Tuning a nanobody against a Hoyosella ABM domain protein

A helix-borne valine lies at the heart of this site, with leucines from a second helix nearby and loops on either side. The target is an ABM domain-containing protein from Hoyosella, and the binder is a nanobody of 117 residues. All structures and binding outcomes here are computer predictions, with designs judged by how a model scores their interface, and nothing has been measured.

Target sequence: MVVTVLEGIVPIDKWDEFTANYKAVTSAKLPPEMIETYLVHGTTNLSSWRILTYWHSREALEEYRRSVDTPGGILLFRSVGVEPRLTIFDVAGHASNAEQGSMA

Starting nanobody: DVQLVESGGGVVQPGGSLRLSCVASGYTSIPLIVGWYRQAPGKEREKVAHINIFGATEYADSAKGRFTISRDESKNTVYLQMNSLRPEDTAAYYCRAENSGGKLDYWGQGTLVTVSS

Predicted structure:
Amino acid sequence: MVVTVLEGIVPIDKWDEFTANYKAVTSAKLPPEMIETYLVHGTTNLSSWRILTYWHSREALEEYRRSVDTPGGILLFRSVGVEPRLTIFDVAGHASNAEQGSMA
Amino acid sequence: DVQLVESGGGVVQPGGSLRLSCVASGYTSIPLIVGWYRQAPGKEREKVAHINIFGATEYADSAKGRFTISRDESKNTVYLQMNSLRPEDTAAYYCRAENSGGKLDYWGQGTLVTVSS
């Protein structure tokens, strides 16, 4: 499992548009390479926004990157005139209350 | 000002194939969702397929397995590959681009597809 973090500074007059854009494209089915995605912003710096995406594996992330010209998270930031910075993390550990009650 | 220009329509025999193109211009930002709609004479316009900026696709039941929507970002073009065409696919086909969370949308002028023997 891998997590990608896209980060950008979104001006206050674009916050509602950015949120609406994210919701519009994530309300449908996500690409099969993704596990889940989150849109978040700072509680101190309210203009600091991130798109966190969890991917099944490094291979899944690279398959998605090959399947598109530009990853959709980057395009979401660009839809409001922001060029994001990407950081990629390997998941070294995971826990979930839902996982303990697994309904497989 | 956004302009959408469709092309690739024509007359084809049943079982034939066509590829429609929708070229977009005048965008200052990338459309969030681009789709194909069609309208047969005497019928309401209906969704055929759409693709979003994640590359996720959705198809109407009538199109599944026969039509494929795709996107070439470098050409600002969205394609609809139509295979195994039937007479009931005869319609004017329209490209639609949604922007700014779907608040604004733009329509092309349409391209005519006629499927007849």

Residues are numbered sequentially along each chain, without an antibody numbering scheme. At the start, the nanobody's CDR2 residues N52, I53 and F54 gather around that valine, the target's V25. From CDR1, I30 touches target L75, and L32 touches target N21 and V25. From CDR3, S100 and G101 form hydrogen bonds with target E17 and N21, respectively, while framework residue E73 meets target D69 and T70.

Every swap is made in the nanobody. Each mutant is built from, and compared with, the best design so far, called the reference.

Mutant 1. F54L replaces a CDR2 phenylalanine that lies against target V25, T26, L30, P31, M34, G72 and L76, and whose backbone hydrogen-bonds to target Y64. The result is a predicted gain, and this becomes the reference. Leucine keeps the backbone bond and touches only V25, P31 and G72. Elsewhere, nanobody A56 now reaches target P31, and S100 adds a hydrogen bond to target N21. The loop may settle a little differently, although the contacts do not clearly explain why leucine is preferred.

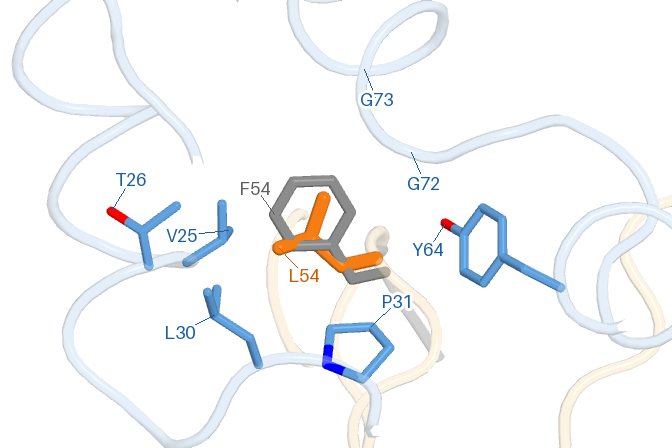
F54L among target V25, P31, Y64 and G72, with the old side chain gray, the new one orange and the target's residues blue. In every panel, a dashed line is a polar contact in that particular model; the text follows the consensus of the predictions, so the two can differ.

Mutant 2. A56S adds a hydroxyl to the CDR2 alanine that rests on target P31. The swap is predicted to be tolerated, with no clear change, so the reference stays. Serine hydrogen-bonds to the backbone of target K29 instead, and nanobody I53 picks up target V25. A small polar contact seems to be a fair trade for a small nonpolar one.

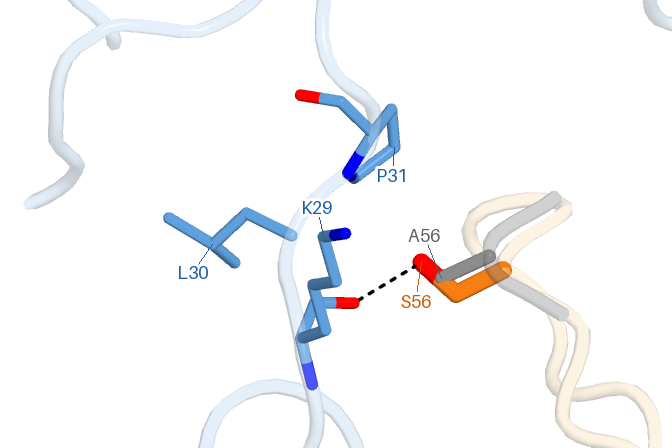
A56S beside target K29, L30 and P31.

Mutant 3. G101S gives a side chain to the CDR3 glycine whose backbone hydrogen-bonds to target N21. Computed binding goes down, and the swap is dropped. Serine only grazes N21, and the bond is gone. Glycine can adopt backbone angles that other residues resist, which may be what lets this loop make the bond.

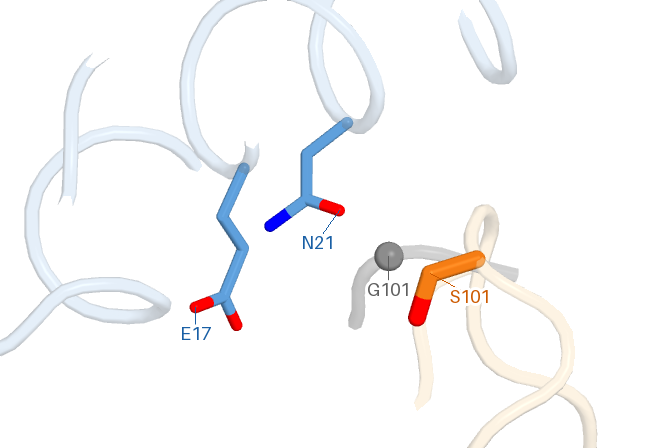
G101S near target E17 and N21.

Mutant 4. A56G removes the methyl group with which this CDR2 residue touches target P31. This mutant is inferior by the score and is set aside. Glycine hardly reaches P31, and nanobody S100 and G101 both lose their hydrogen bonds to target N21. New bonds from framework E73 and S74 to target T70 and D69 do not compensate. Perhaps a small side chain at 56, whether alanine or serine, helps hold the nanobody in position.

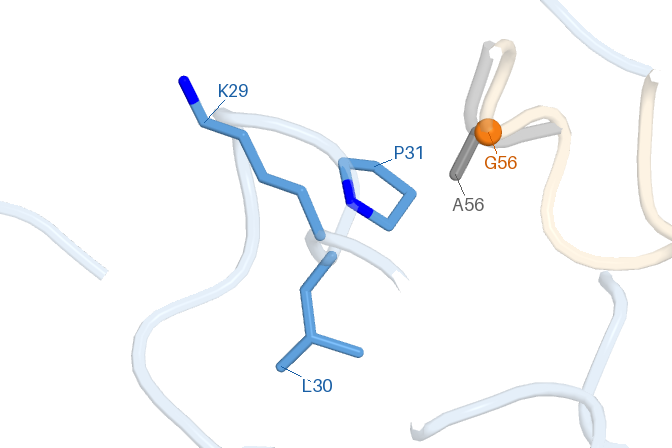
A56G next to target K29, L30 and P31.

Mutant 5. L54I exchanges leucine for its isomer at the CDR2 position touching target V25, P31 and G72. Predicted affinity decreases, so leucine remains. Isoleucine keeps those contacts and the backbone bond to target Y64, and adds target T26. The same framework bonds appear as in mutant 4, while nanobody A56 leaves target P31. Isoleucine branches right beside the backbone, and that shape may seat the loop less well.

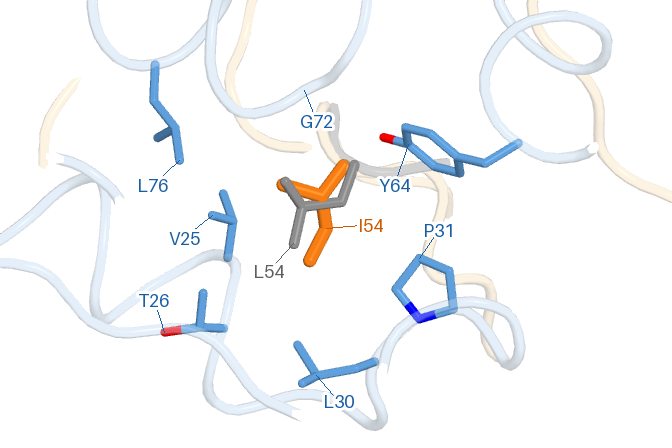
L54I surrounded by target V25, T26, P31, Y64 and G72.

Mutant 6. I53V shortens the CDR2 isoleucine that leans on target L75 and L76. It gives a predicted loss and is not kept. Valine still touches both leucines and also meets target V25, but nanobody N52 loses its close fit against V25, A56 loses target P31, and S100 loses its bond to target E17. The shorter side chain may need the nanobody to shift to reach the leucines, at a cost to other contacts.

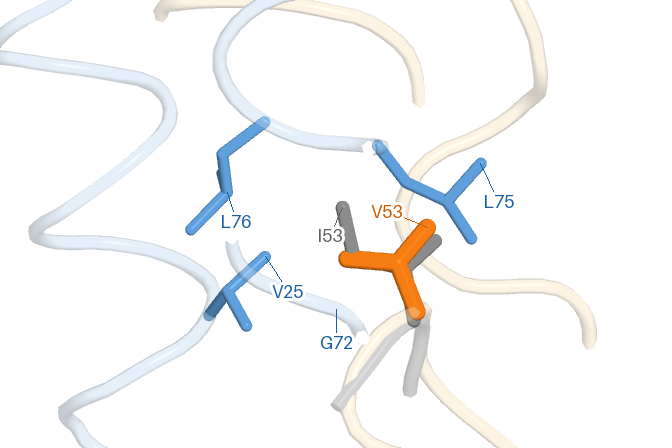
I53V facing target V25, G72, L75 and L76.

Mutant 7. N52M replaces the CDR2 asparagine that sits against target V25 and hydrogen-bonds to its backbone. Computed binding falls sharply, and the reference is unchanged. The model cannot place this mutant reliably, so its contacts are unknown. Methionine is longer and has no amide to bond with the target's backbone, and either difference could matter.

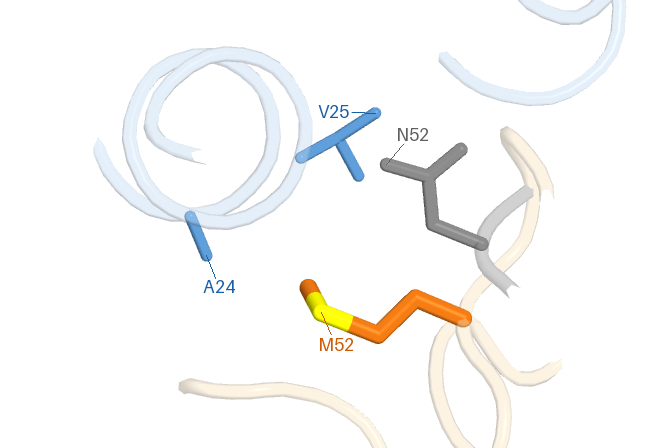
N52M near target A24 and V25.

Mutant 8. L54P puts proline in place of the leucine that touches target V25, P31 and G72 and bonds through its backbone to target Y64. The swap is predicted to be severely damaging and is discarded. No trustworthy arrangement of the complex emerges. Proline restricts the backbone and lacks leucine's reach, so it probably both distorts CDR2 and leaves the hydrophobic surface uncovered.

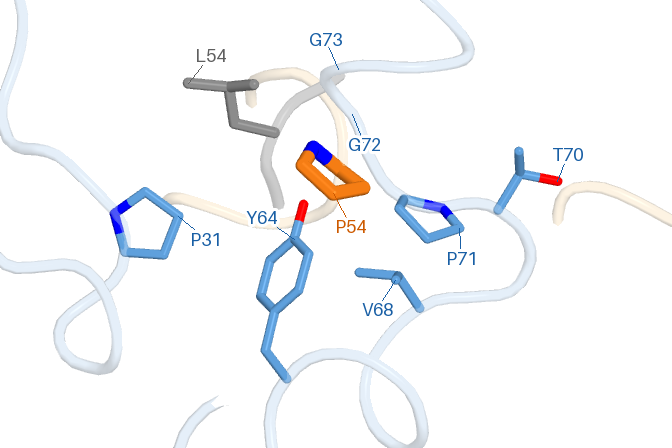
L54P laid onto the earlier design's pose, near target P31, Y64, P71 and G72.

Mutant 9. N52F brings an aromatic ring to the position where asparagine bonds to the backbone of target V25. The predicted loss is large, and asparagine stays. Again the binding mode is uncertain. Taken with methionine, this suggests that a bulkier nonpolar group cannot stand in for the compact amide, even beside a hydrophobic target residue.

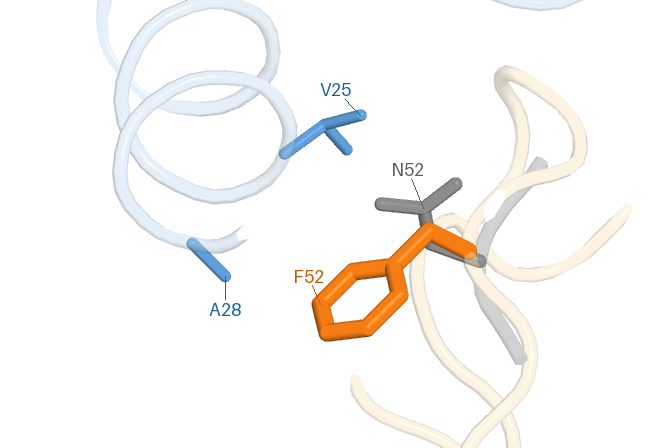
N52F alongside target V25 and A28.

Mutant 10. L54A trims the leucine lying against target V25, P31 and G72 to a methyl group. Predicted affinity decreases steeply, and the mutant is rejected. The model finds no dependable way to seat it. Alanine can still form backbone hydrogen bonds, so the likely problem is the missing hydrophobic bulk.

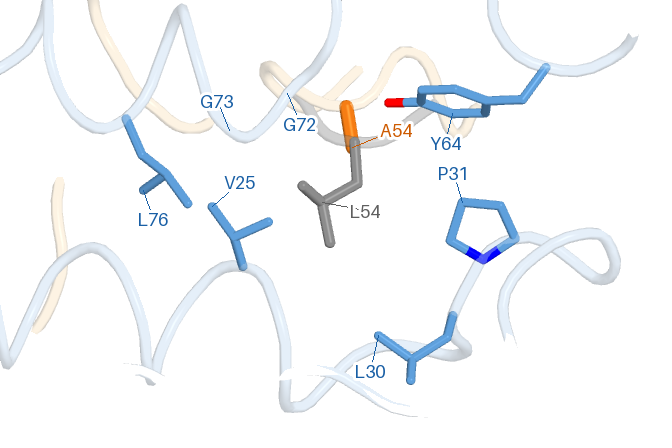
L54A with target V25, P31, Y64, G72 and L76.

Mutant 11. I53N places an amide where CDR2 isoleucine meets target L75 and L76. This mutant is far inferior by the score and goes no further. Its position on the target is unresolved. Leucine side chains offer no hydrogen-bonding partners, so asparagine would probably give up water and receive little in return.

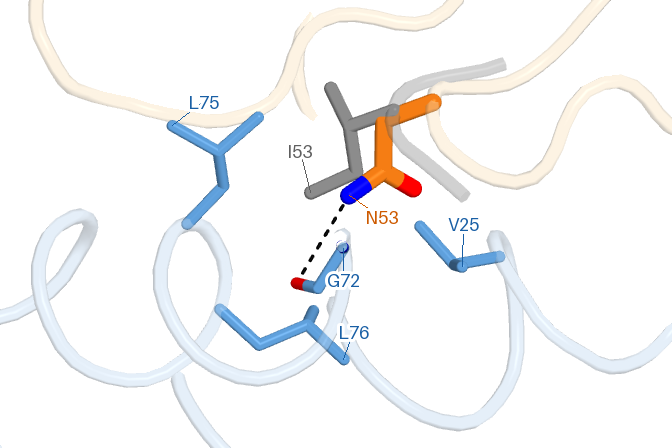
I53N opposite target V25, L75 and L76.

Mutant 12. A56S, S100R and D105S come together. In CDR2, A56 touches target P31; in CDR3, S100 hydrogen-bonds to target E17 and N21, and D105 has no steady target contact. Computed binding goes up, and all three swaps enter the reference. S56 bonds to the backbone of target K29 and nanobody I53 gains target V25, as in mutant 2. R100 only brushes E17 and N21, and S105 makes no lasting contact. The more positive CDR3 might suit the acidic E17, but no salt bridge is seen. A56S alone was neutral, and no single swap can be credited.

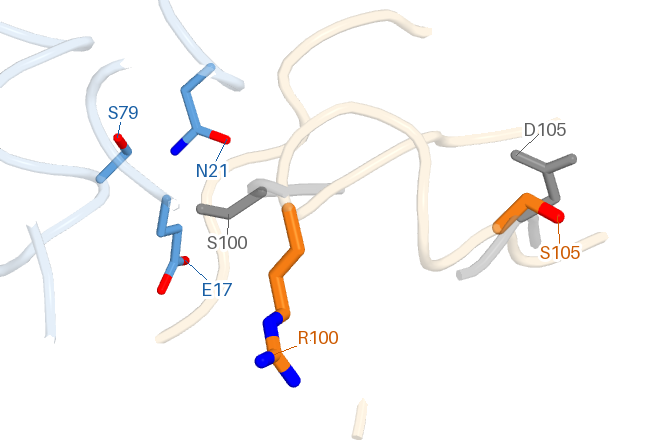
S100R and D105S, with target E17, N21 and S79.

Mutant 13. N99Y changes a CDR3 asparagine that has no steady contact with the target. The swap is predicted to be advantageous, and the reference takes it on. Tyrosine makes no lasting target contact either, so the interface does not explain the gain. An effect on the shape of CDR3 is one possibility.

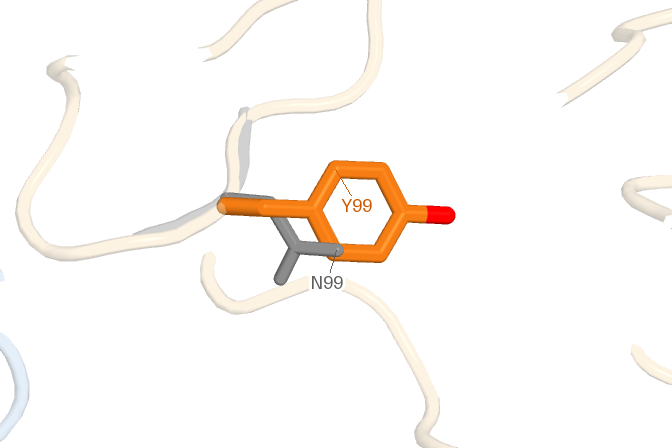
N99Y, with no target residue close enough to be drawn.

Mutant 14. I30T, I53L and L54G alter CDR1 and CDR2 together. I30 touches target L75, I53 touches target V25, L75 and L76, and L54 touches target V25, P31 and G72. The combination brings a large predicted loss and is dropped. T30 still meets L75, L53 now lies against G72 and L75, and G54 retains only the backbone bond to target Y64. Framework E73 gains L75, but nanobody N52 no longer fits closely against V25. Uncovering V25 is a plausible cause, consistent with L54A, though the swaps cannot be separated.

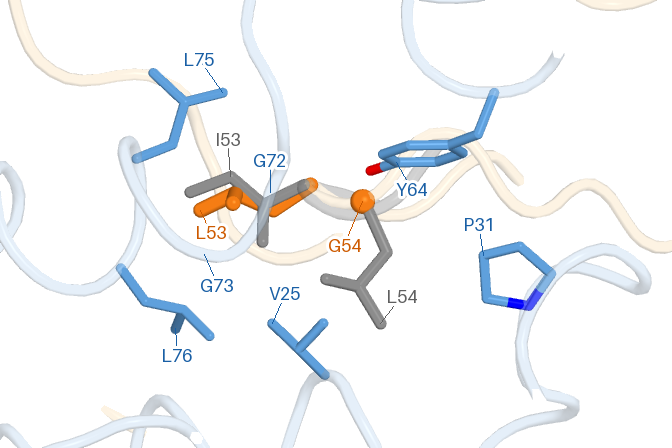
L54G and I53L near target V25, Y64, G72, L75 and L76.

Mutant 15. G101L puts a hydrophobic side chain on the CDR3 glycine that bonds through its backbone to target N21. Predicted affinity decreases, and glycine is retained. Leucine reaches target A24, but the bond to N21 disappears. Since serine loses it too, the likely issue is having a side chain here, whether polar or nonpolar.

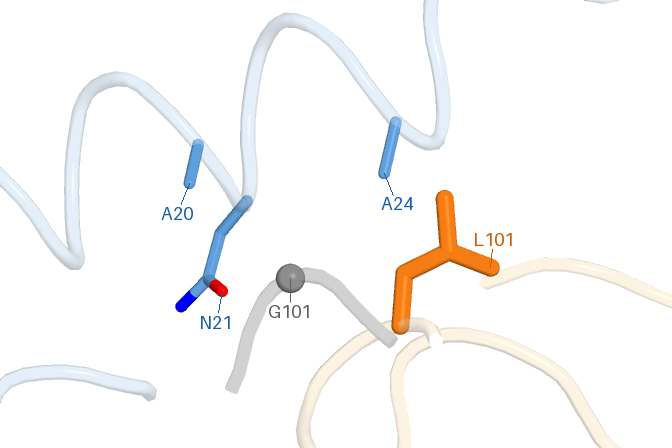
G101L beside target A20, N21 and A24.

Mutant 16. L54Y returns an aromatic ring to the position where leucine touches target V25, P31 and G72. Computed binding is essentially unchanged, and the reference keeps leucine. Tyrosine holds those contacts and the backbone bond to target Y64, and extends to target M34, G73 and L76. The site evidently has room for a ring, so size alone is unlikely to explain why leucine outscored phenylalanine, although that comparison was made in an earlier background.

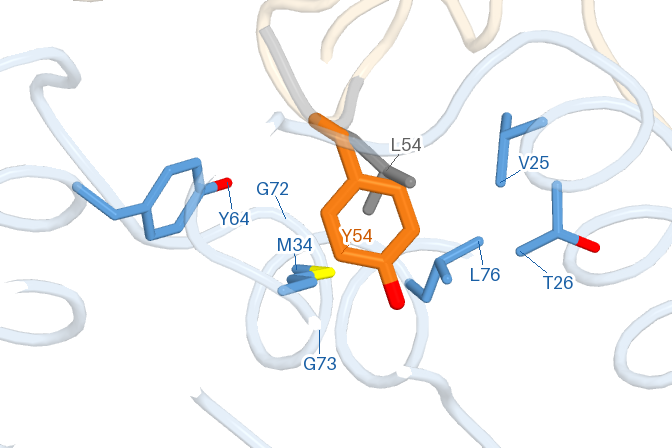
L54Y among target V25, M34, Y64, G72, G73 and L76.

Mutant 17. L32Y, N52L and I53S change residues that all touch target V25. In CDR1, L32 also meets target N21; in CDR2, N52 bonds to the V25 backbone and I53 leans on target L75 and L76. Together they are predicted to be very damaging, and none is kept. The model gives no reliable placement. A nonpolar residue at 52 and a polar one at 53 echo earlier losses, while the effect of L32Y itself remains unknown.

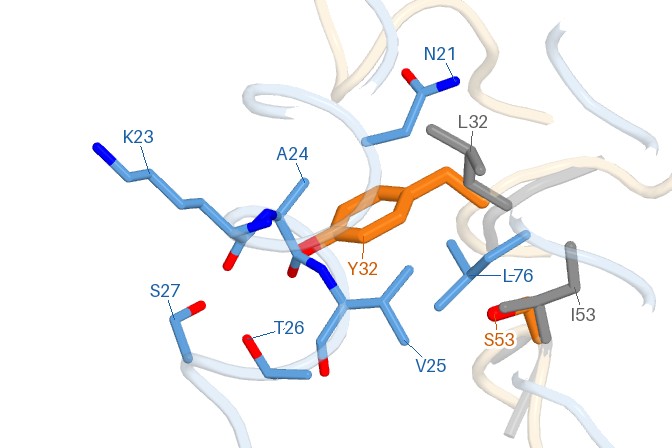
I53S and L32Y laid onto the earlier design's pose, near target N21, A24, V25 and L76.

Mutant 18. I33L, L54I and S56G are combined. In CDR1, I33 just grazes target A24; in CDR2, L54 touches target V25, P31 and G72, and S56 bonds to the backbone of target K29. Computed binding goes down a long way, leaving the reference in place. L33 has no steady contact, I54 keeps leucine's contacts and adds target L76, and G56 loses the bond and scarcely meets K29 or P31. Isoleucine at 54 and glycine at 56 each scored worse in earlier single mutants, so their costs may accumulate, and I33L may also contribute.

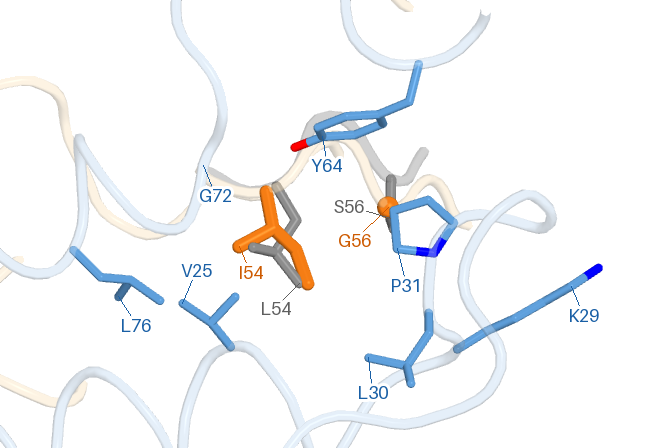
L54I and S56G with target V25, K29, P31, Y64 and L76.

The best design overall is mutant 13, which carries F54L, A56S, N99Y, S100R and D105S. It is far superior to the start by the score, and the model is confident of its interface.

Final nanobody: DVQLVESGGGVVQPGGSLRLSCVASGYTSIPLIVGWYRQAPGKEREKVAHINILGSTEYADSAKGRFTISRDESKNTVYLQMNSLRPEDTAAYYCRAEYRGGKLSYWGQGTLVTVSS

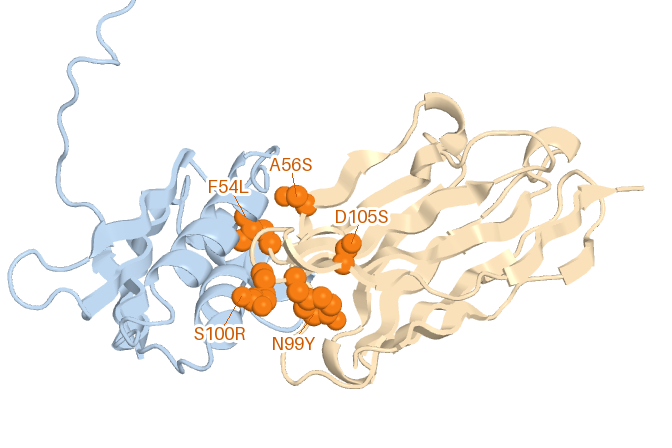
The whole final complex, with the target pale blue, the nanobody pale orange and the side chains that differ from the start as orange spheres.

For this target, the predictions favor a closely fitted CDR2 around target V25. Nanobody position 52 does best as asparagine, bonding to the V25 backbone, and position 53 as isoleucine, covering target V25, L75 and L76. Position 54 needs a substantial hydrophobic side chain against target V25, P31 and G72, with its backbone bonded to target Y64: leucine serves, and tyrosine does about as well. Position 56 takes alanine or serine beside the target's K29 to P31 loop.

In CDR3, the predictions favor glycine at 101, bonded to target N21, along with Y99 and the R100 and S105 pair, whose roles the contacts leave unexplained. Nanobody I30 and L32 supply hydrophobic contacts with target L75 and V25, but neither is tested alone. Framework E73 bonds to target D69 and T70, although it and nanobody D72 place negative charge near the acidic D69, a mismatch that no mutant probes.

The choices to avoid, by these predictions, are bulky nonpolar residues at 52, shorter or polar ones at 53, alanine, proline or isoleucine at 54, glycine at 56, and side chains at 101.